A tryptophan on a loop, with a glutamate on one side and a glycine on the other, is the most distinctive residue of this site. Nearby loops and helices add leucines, methionines and more acidic side chains. The target is a CobW/HypB/UreG nucleotide-binding domain-containing protein from Eubacteriales.

Target sequence: MRVVDVVQGFLGSGKTTLIDHLIREVFTKEKILVLQTEWGDFQLPDYGSRVKVCSWDWEKGFPPVEMQKLICTPGVQRVIIEVNGMSPGQKLLETLEILRAKGEISLGASLAVFHGPTWQTMGKPLEELFRSMALTSHGFWIREGTVDLHRWIMNVQPKGCLTSGDEWSAWYRHVIRSTRLKGLAKIAWTAGIIMAMYLFYWLLFGKI

Starting design, a minibinder of 70 residues: MRYRKIPQEFIYEMILYVLEGGDIDISAEEFAEMMGDPDLLEKVREHPEDFEELFRRYGKYFRRYRRRVQ

Backbone model:
Amino acid sequence: MRVVDVVQGFLGSGKTTLIDHLIREVFTKEKILVLQTEWGDFQLPDYGSRVKVCSWDWEKGFPPVEMQKLICTPGVQRVIIEVNGMSPGQKLLETLEILRAKGEISLGASLAVFHGPTWQTMGKPLEELFRSMALTSHGFWIREGTVDLHRWIMNVQPKGCLTSGDEWSAWYRHVIRSTRLKGLAKIAWTAGIIMAMYLFYWLLFGKI
Amino acid sequence: MRYRKIPQEFIYEMILYVLEGGDIDISAEEFAEMMGDPDLLEKVREHPEDFEELFRRYGKYFRRYRRRVQ
């Protein structure tokens, strides 16, 4: 079953650079498909046959059937999707959740790259776009960050796992671990509600 | 590749221009002339197709973005 990771970030933030670090330092042996949705000046290094790079026209949206066909390429163990820097990744994440719920994929990390000088200039004019990236991500690489940017990210995503650009494997594992703990907490809360409802019904209508 | 090493300043200024209601029916060269940066205008003239494609795609997107957030 393919594991799918998502990388968001504004134009020129360093999404491609993060993906290169992940391929070279975290996913060192897996067969990887990189799906690039940004129209721009970046190319990943040639990793040989282990890594395939494909383009996706972000203007087509993310229809589940077409996305499943591409993601489920034979021989691929991991897909890394680079989200276009002009759009929030929420639609993509909704499509990926549909595929996960059908048992077609496993979700990896949802990651975002923030560039401090870029955020200083564009963060206010495009606040909804930056906020959406932070809300939908759990791991954050902050390049040339400031105290204000760190604080802002932590206000938007209090459980976000931040890095300034080292220990990539440890950071990725922490993001996955943090994401799984959030999922378990939701399951425990739901189970607690169901058990409380069952207990109330049992007290009202059961025994005696 | 359609465009490489387009200056970040061109991208930021174009986005701000569109968010403020700027007209995107002009060419990327006309926009660069309006910015008044001789070095940038020279780069646009060296790679007009790349700058024009970027200006049209991102201009249309951020015009729609502005309407959604207002």

The binder meets the target mainly through helices 1 and 4, and that tryptophan, target W39, lies against helix 4 and the binder's opening loop. All structures here are modelled, so every effect on binding is a prediction, not a measurement. Substitutions are always in the binder.

Q: What does L54->F + Y61->L do in helix 4? L54 has no lasting contact, while Y61 rests against target W58, M86 and S87 and hydrogen-bonds to the M86 backbone.

A: The variant ranks far worse than the start and cannot be placed reliably on the target. Losing the tyrosine's reach and hydrogen bond may be responsible, but the two substitutions are not separated.

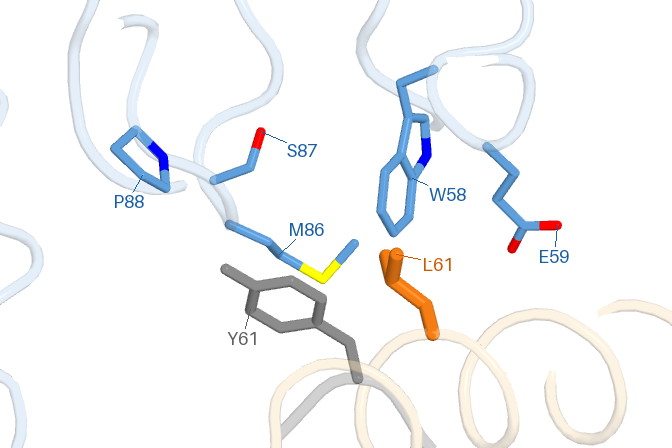
Y61->L, laid onto the earlier design's pose near target W58 and M86, with the old side chain gray, the new one orange and target residues blue. The close-ups each come from a single predicted structure, whose polar contacts are dashed; a bond that most other predictions lack is treated as absent in the text.

Q: How about Y61->E + Y65->W? Y61 sits by target M86, and Y65, a turn further on, touches target L126, E128 and L129 and hydrogen-bonds to the L129 backbone.

A: Computed binding goes far down, and no convincing complex emerges. Glutamate brings a charge to a largely nonpolar patch near target E59, a plausible cost, though the bulkier tryptophan may contribute.

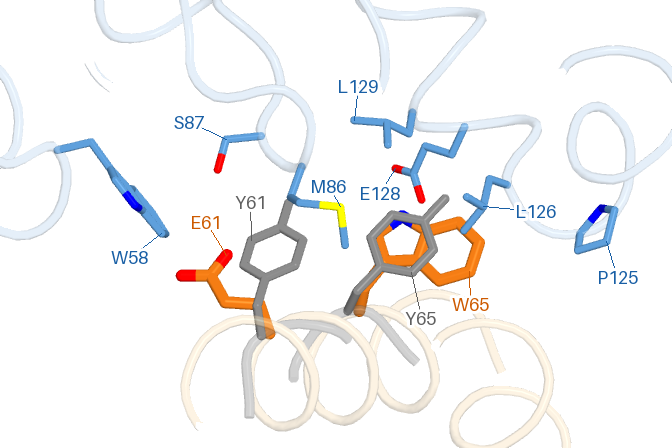
Y61->E + Y65->W, with target W58, M86, L126 and L129.

Q: Consider Y12->N + M35->Q + L54->F + Y58->A. In helix 1, Y12 contacts target F10, T118 and M122, with a hydrogen bond to T118. In helix 4, Y58 covers target L11 and M86. Neither L54 nor M35, in helix 2, has a steady partner. What happens?

A: This variant ranks better and becomes the best design so far, carrying all four substitutions forward. N12 keeps only target M122 and A58 just grazes M86, but F54 now reaches L11 and W39. The new ring may take over at target L11, using room freed at position 58, although no single substitution can be credited.

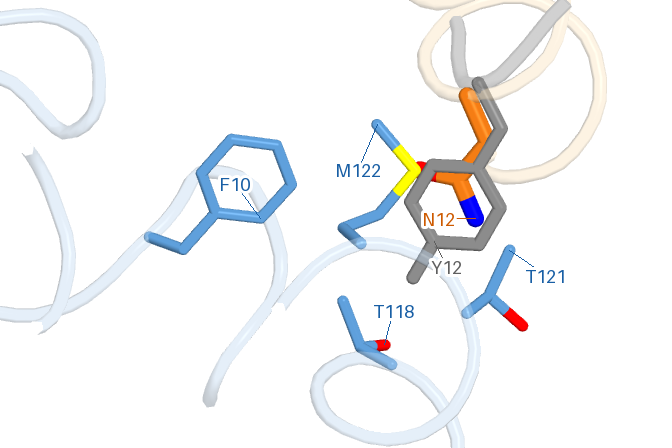
Y12->N beside target F10, T118, T121 and M122.

Q: Where does I15->V + F54->K land? I15, in helix 1, nestles among target F10, M122 and L126, and F54 lies against target L11 and W39.

A: It scores below the best design so far. V15 loses target F10, which binder I11 picks up. K54 keeps target W39 and forms a salt bridge with D41 but gives up L11. The new charge pair apparently does not repay the lost nonpolar contact.

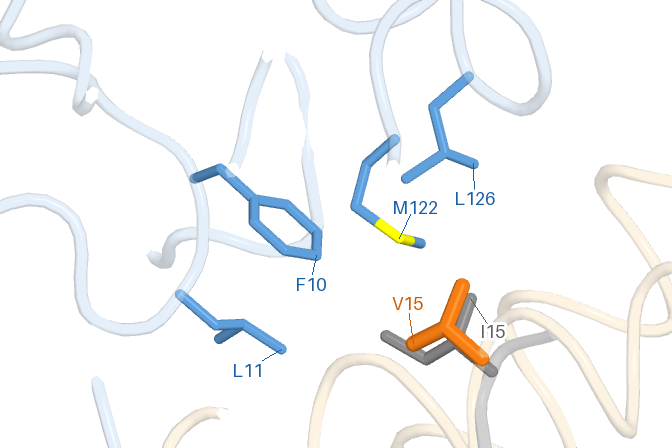
I15->V among target F10, L11, M122 and L126.

Q: What follows from I15->Y + R68->N? I15 occupies that same nonpolar cluster, and R68, late in helix 4, forms a salt bridge with target E128.

A: Predicted affinity is far lower, and the binder's position becomes uncertain. Tyrosine may be too large or polar for the cluster, and asparagine cannot supply the salt bridge.

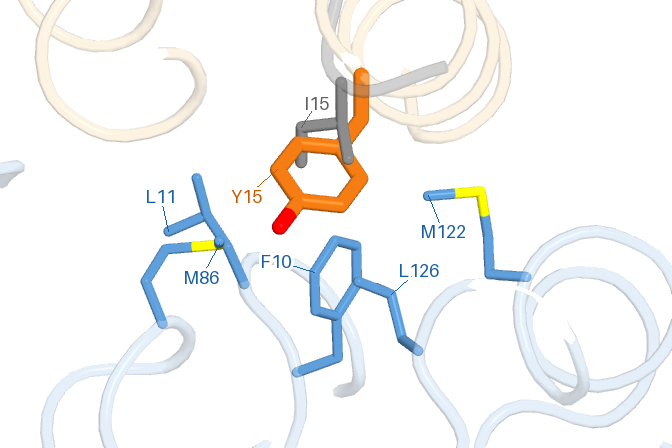
I15->Y, with target F10, M86, M122 and L126.

Q: Take L19->I + R57->I + Y61->F + F62->M. L19, in helix 1, touches target P125 and L126. In helix 4, R57 lies on target W39 and pairs with D57 and E59, Y61 contacts target M86 and S87 with its backbone hydrogen bond, and F62 meets target M86 and L126. How does it fare?

A: It ranks far worse, with no dependable bound arrangement. The arginine's charge and the tyrosine's hydroxyl both vanish, so lost polar interactions are one possible reason.

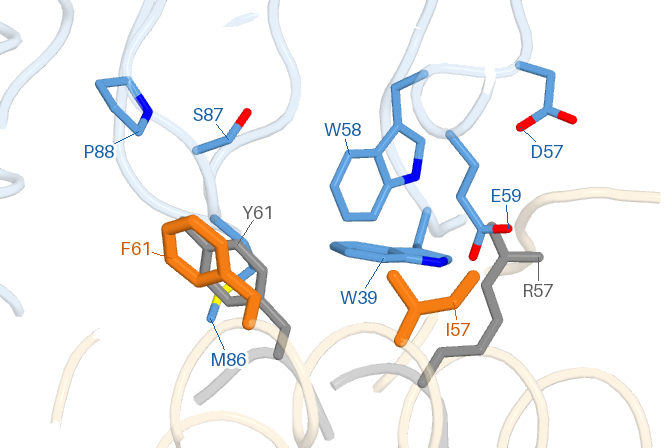
R57->I + Y61->F near target W39, D57, E59 and M86.

Q: What is the effect of Q8->V + E53->F? Q8, in helix 1, hydrogen-bonds to the backbone of target L11, and E53, in helix 4, leans on target W39.

A: Computed binding goes down sharply. Neither new side chain holds a contact, although binder R2 and A58 gain some. Valine's side chain cannot hydrogen-bond, which suggests that the link to the target backbone matters.

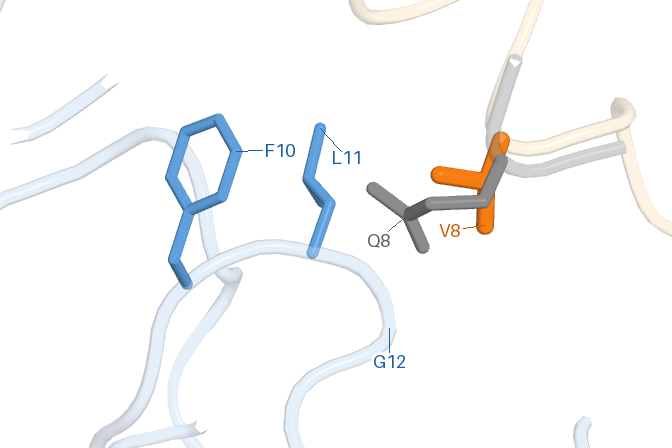
Q8->V beside target F10, L11 and G12.

Q: And L16->M + E53->Y + Y61->E + V69->K? L16, in helix 1, touches target M122 and P125, E53 meets target W39, Y61 engages target M86 and S87, and V69, ending helix 4, rests on target E128.

A: The variant scores far below the best design so far. M16 keeps the leucine's partners, but Y53 finds none and K69 only brushes target E128. E61 touches target W58 and loses M86, again hinting that an acid is ill suited there.

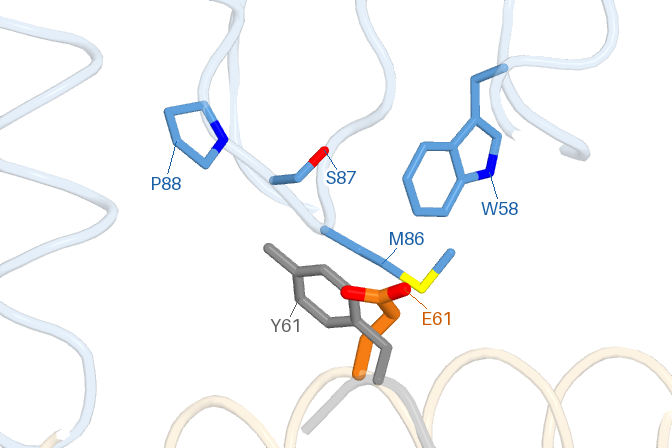
Y61->E, with target W58, M86, S87 and P88.

Q: What comes of F62->A + R63->K in helix 4? F62 presses against target M86 and L126, while R63 has no regular contact.

A: Predicted affinity is higher, and both substitutions are kept in a new best design so far. A62 hardly reaches target M86, and K63 stays off the interface. The binder shifts: its Y3 gains target D41, Q8 gains G12 and I11 gains F10, while E53 leaves W39, F54 loosens from L11 and R57 loses D57. Removing the ring may let helix 1 settle more favorably, though the alanine is not tested alone.

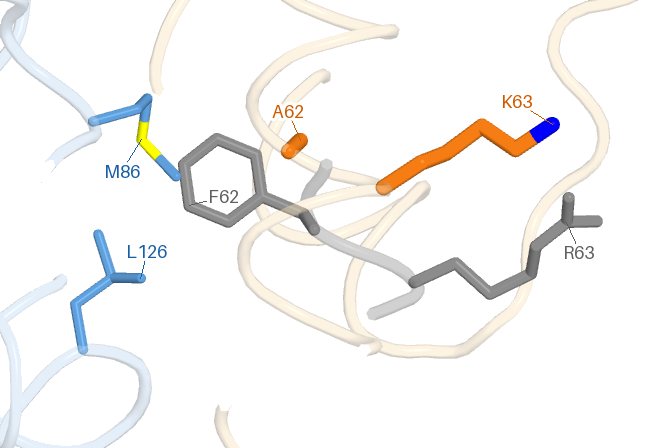
F62->A + R63->K, with target M86 and L126.

Q: Now take M1->L + K60->H + Y61->M + R68->M. In the shifted pose, M1 of the opening loop touches target W39, and K60 of helix 4 pairs with target E59. Y61 contacts target N84 and M86, hydrogen-bonding to N84, and R68 lies on target P88. Which way does it go?

A: It ranks about the same and is not carried forward. L1 only skims target Q43, H60 touches target W58 and hydrogen-bonds to E59, M61 covers target W58, N84 and M86, and M68 keeps P88. A long, uncharged methionine seems able to stand in for tyrosine in this setting.

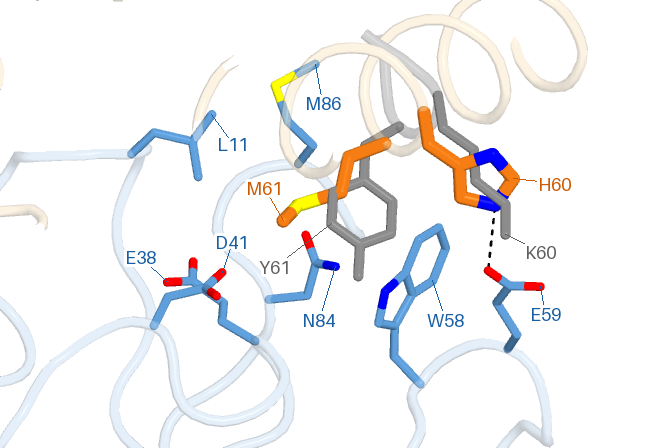
K60->H + Y61->M near target W58, E59, N84 and M86.

Q: How does Q8->S + E53->V + A58->M + R68->V compare? Q8 bonds to the target L11 backbone and touches G12, E53 is now free, A58 grazes target L11, and R68 meets target P88.

A: It ranks far worse. M58 makes fuller contact with target L11, but S8, V53 and V68 hold nothing. Serine is probably too short to make the glutamine's hydrogen bond, and the loss at target P88 may add to the cost.

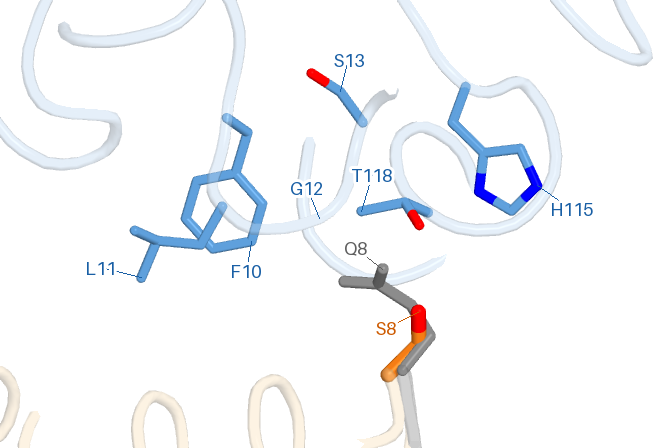
Q8->S, with target L11, G12, S13 and H115.

Q: What about R64->P + Y65->Q in helix 4? R64 forms a salt bridge with target E59, and Y65 contacts target M86, L126 and L129, bonding to the L129 backbone.

A: Predicted affinity is much lower, and the model offers no trustworthy placement. Proline tends to break helices and glutamine lacks the ring's broad surface, so either could explain it.

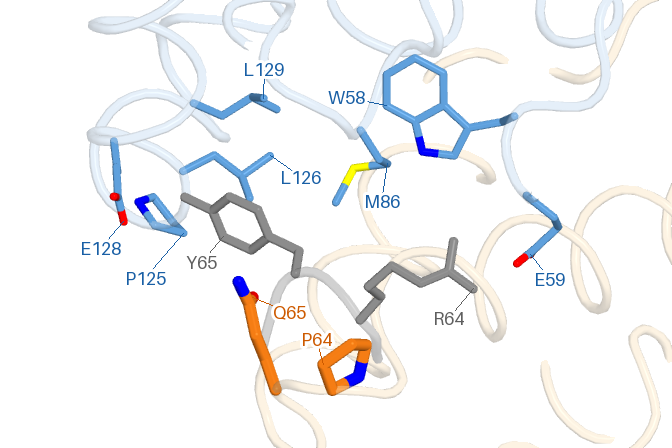
R64->P + Y65->Q, laid onto the earlier design's pose near target E59, M86, L126 and L129.

Q: Suppose the variant is Q8->R + N12->Q + Y65->W + V69->I. Q8 and Y65 hold the backbones of target L11 and L129, N12 touches target M122, and V69 touches target E128. What then?

A: Computed binding goes down. R8 bonds to the backbone of target G12 instead and touches H115, but sits near the like charge of target R143. Q12 hydrogen-bonds to target T118. W65 spreads over target P88, L126, E128 and L129 and bonds to the M86 backbone, while I69 makes only glancing contact. Repulsion and the displaced hydrogen bonds may outweigh the additions.

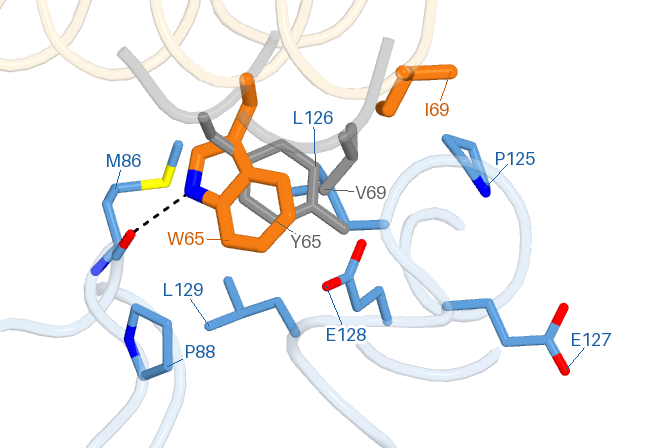
Y65->W + V69->I, with target M86, P88, L126, E128 and L129.

Q: What does N12->Y + Q35->M + H47->N + F54->L bring? N12 touches target M122, F54 brushes target L11, and neither Q35 nor the loop residue H47 has a stable contact.

A: This one scores far below the best design so far. Y12 recovers its original contacts and L54 meets target W39, but the binder moves. Its Q8 loses the hydrogen bond to target L11, I11 loses F10 and I15 loses L11. The large tyrosine may gain its own contacts at the expense of the rest of helix 1.

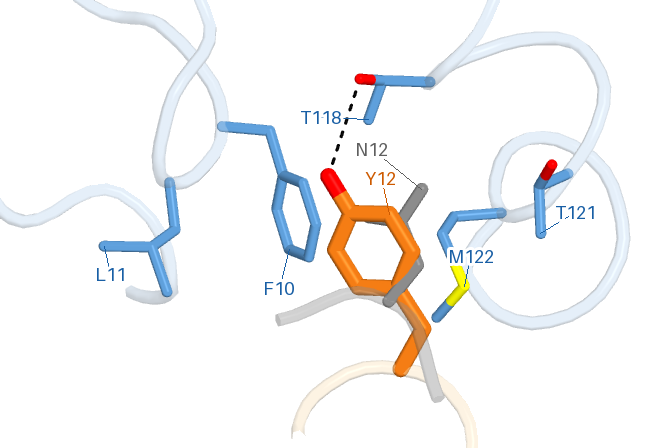
N12->Y beside target F10, L11, T118 and M122.

Q: How does N12->R + V18->L + L41->D + R57->K turn out? N12 meets target M122 and R57 lies on target W39, while V18 in helix 1 and L41 in helix 3 have no consistent partner on the target.

A: It ranks far worse, leaving no reliable complex whose contacts could explain why. Arginine may crowd position 12, or aspartate may destabilize the binder's own fold.

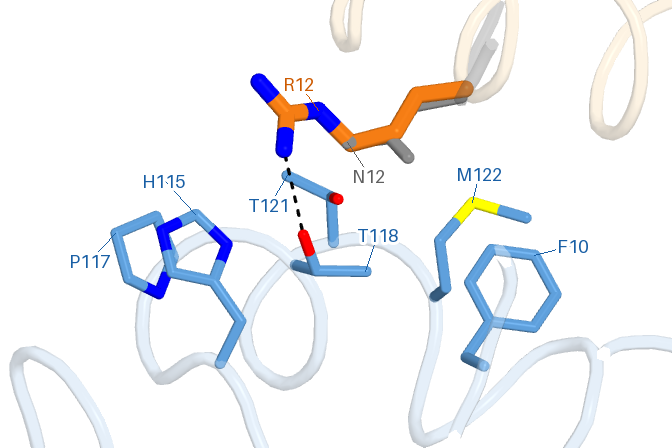
N12->R, with target F10, H115, T118 and M122.

The best design overall ranks far better than the start and carries Y12->N + M35->Q + L54->F + Y58->A + F62->A + R63->K. Its interface is predicted with confidence.

Final sequence: MRYRKIPQEFINEMILYVLEGGDIDISAEEFAEMQGDPDLLEKVREHPEDFEEFFRRAGKYAKRYRRRVQ

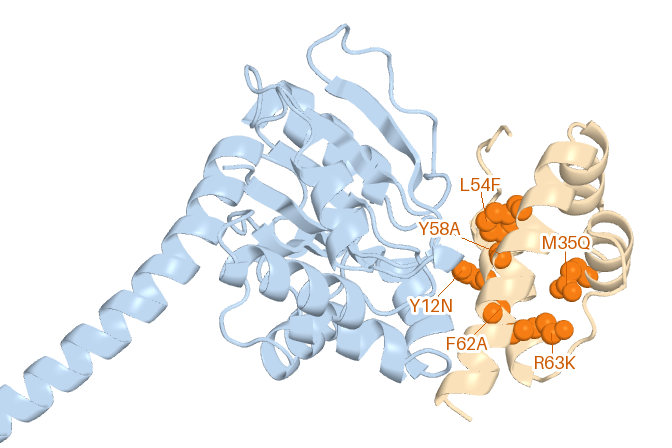
The whole final complex, with the target pale blue, the binder pale orange and side chains that differ from the start as orange spheres.

The predictions favor two helices covering the target's nonpolar patch, secured by hydrogen bonds to its backbone. On helix 1, they favor glutamine at 8 to reach target L11, a compact asparagine at 12, and aliphatic I11, I15, L16 and L19 against target F10, L11, M122, P125 and L126. On helix 4, they favor tyrosine at 65 for target L129 and tyrosine, or perhaps methionine, at 61 for target N84 and M86. Basic residues at 60 and 64 face target E59, while binder M1, Y3 and R57 gather around target W39. Phenylalanine at 54 and alanines at 58 and 62 accompany the gains, so more bulk is not always preferred.

Because the substitutions come in groups, each preference is an inference. With that caution, the predictions argue against an acid at 61, short side chains at 8, large ones at 12, valine or tyrosine at 15, and proline within helix 4.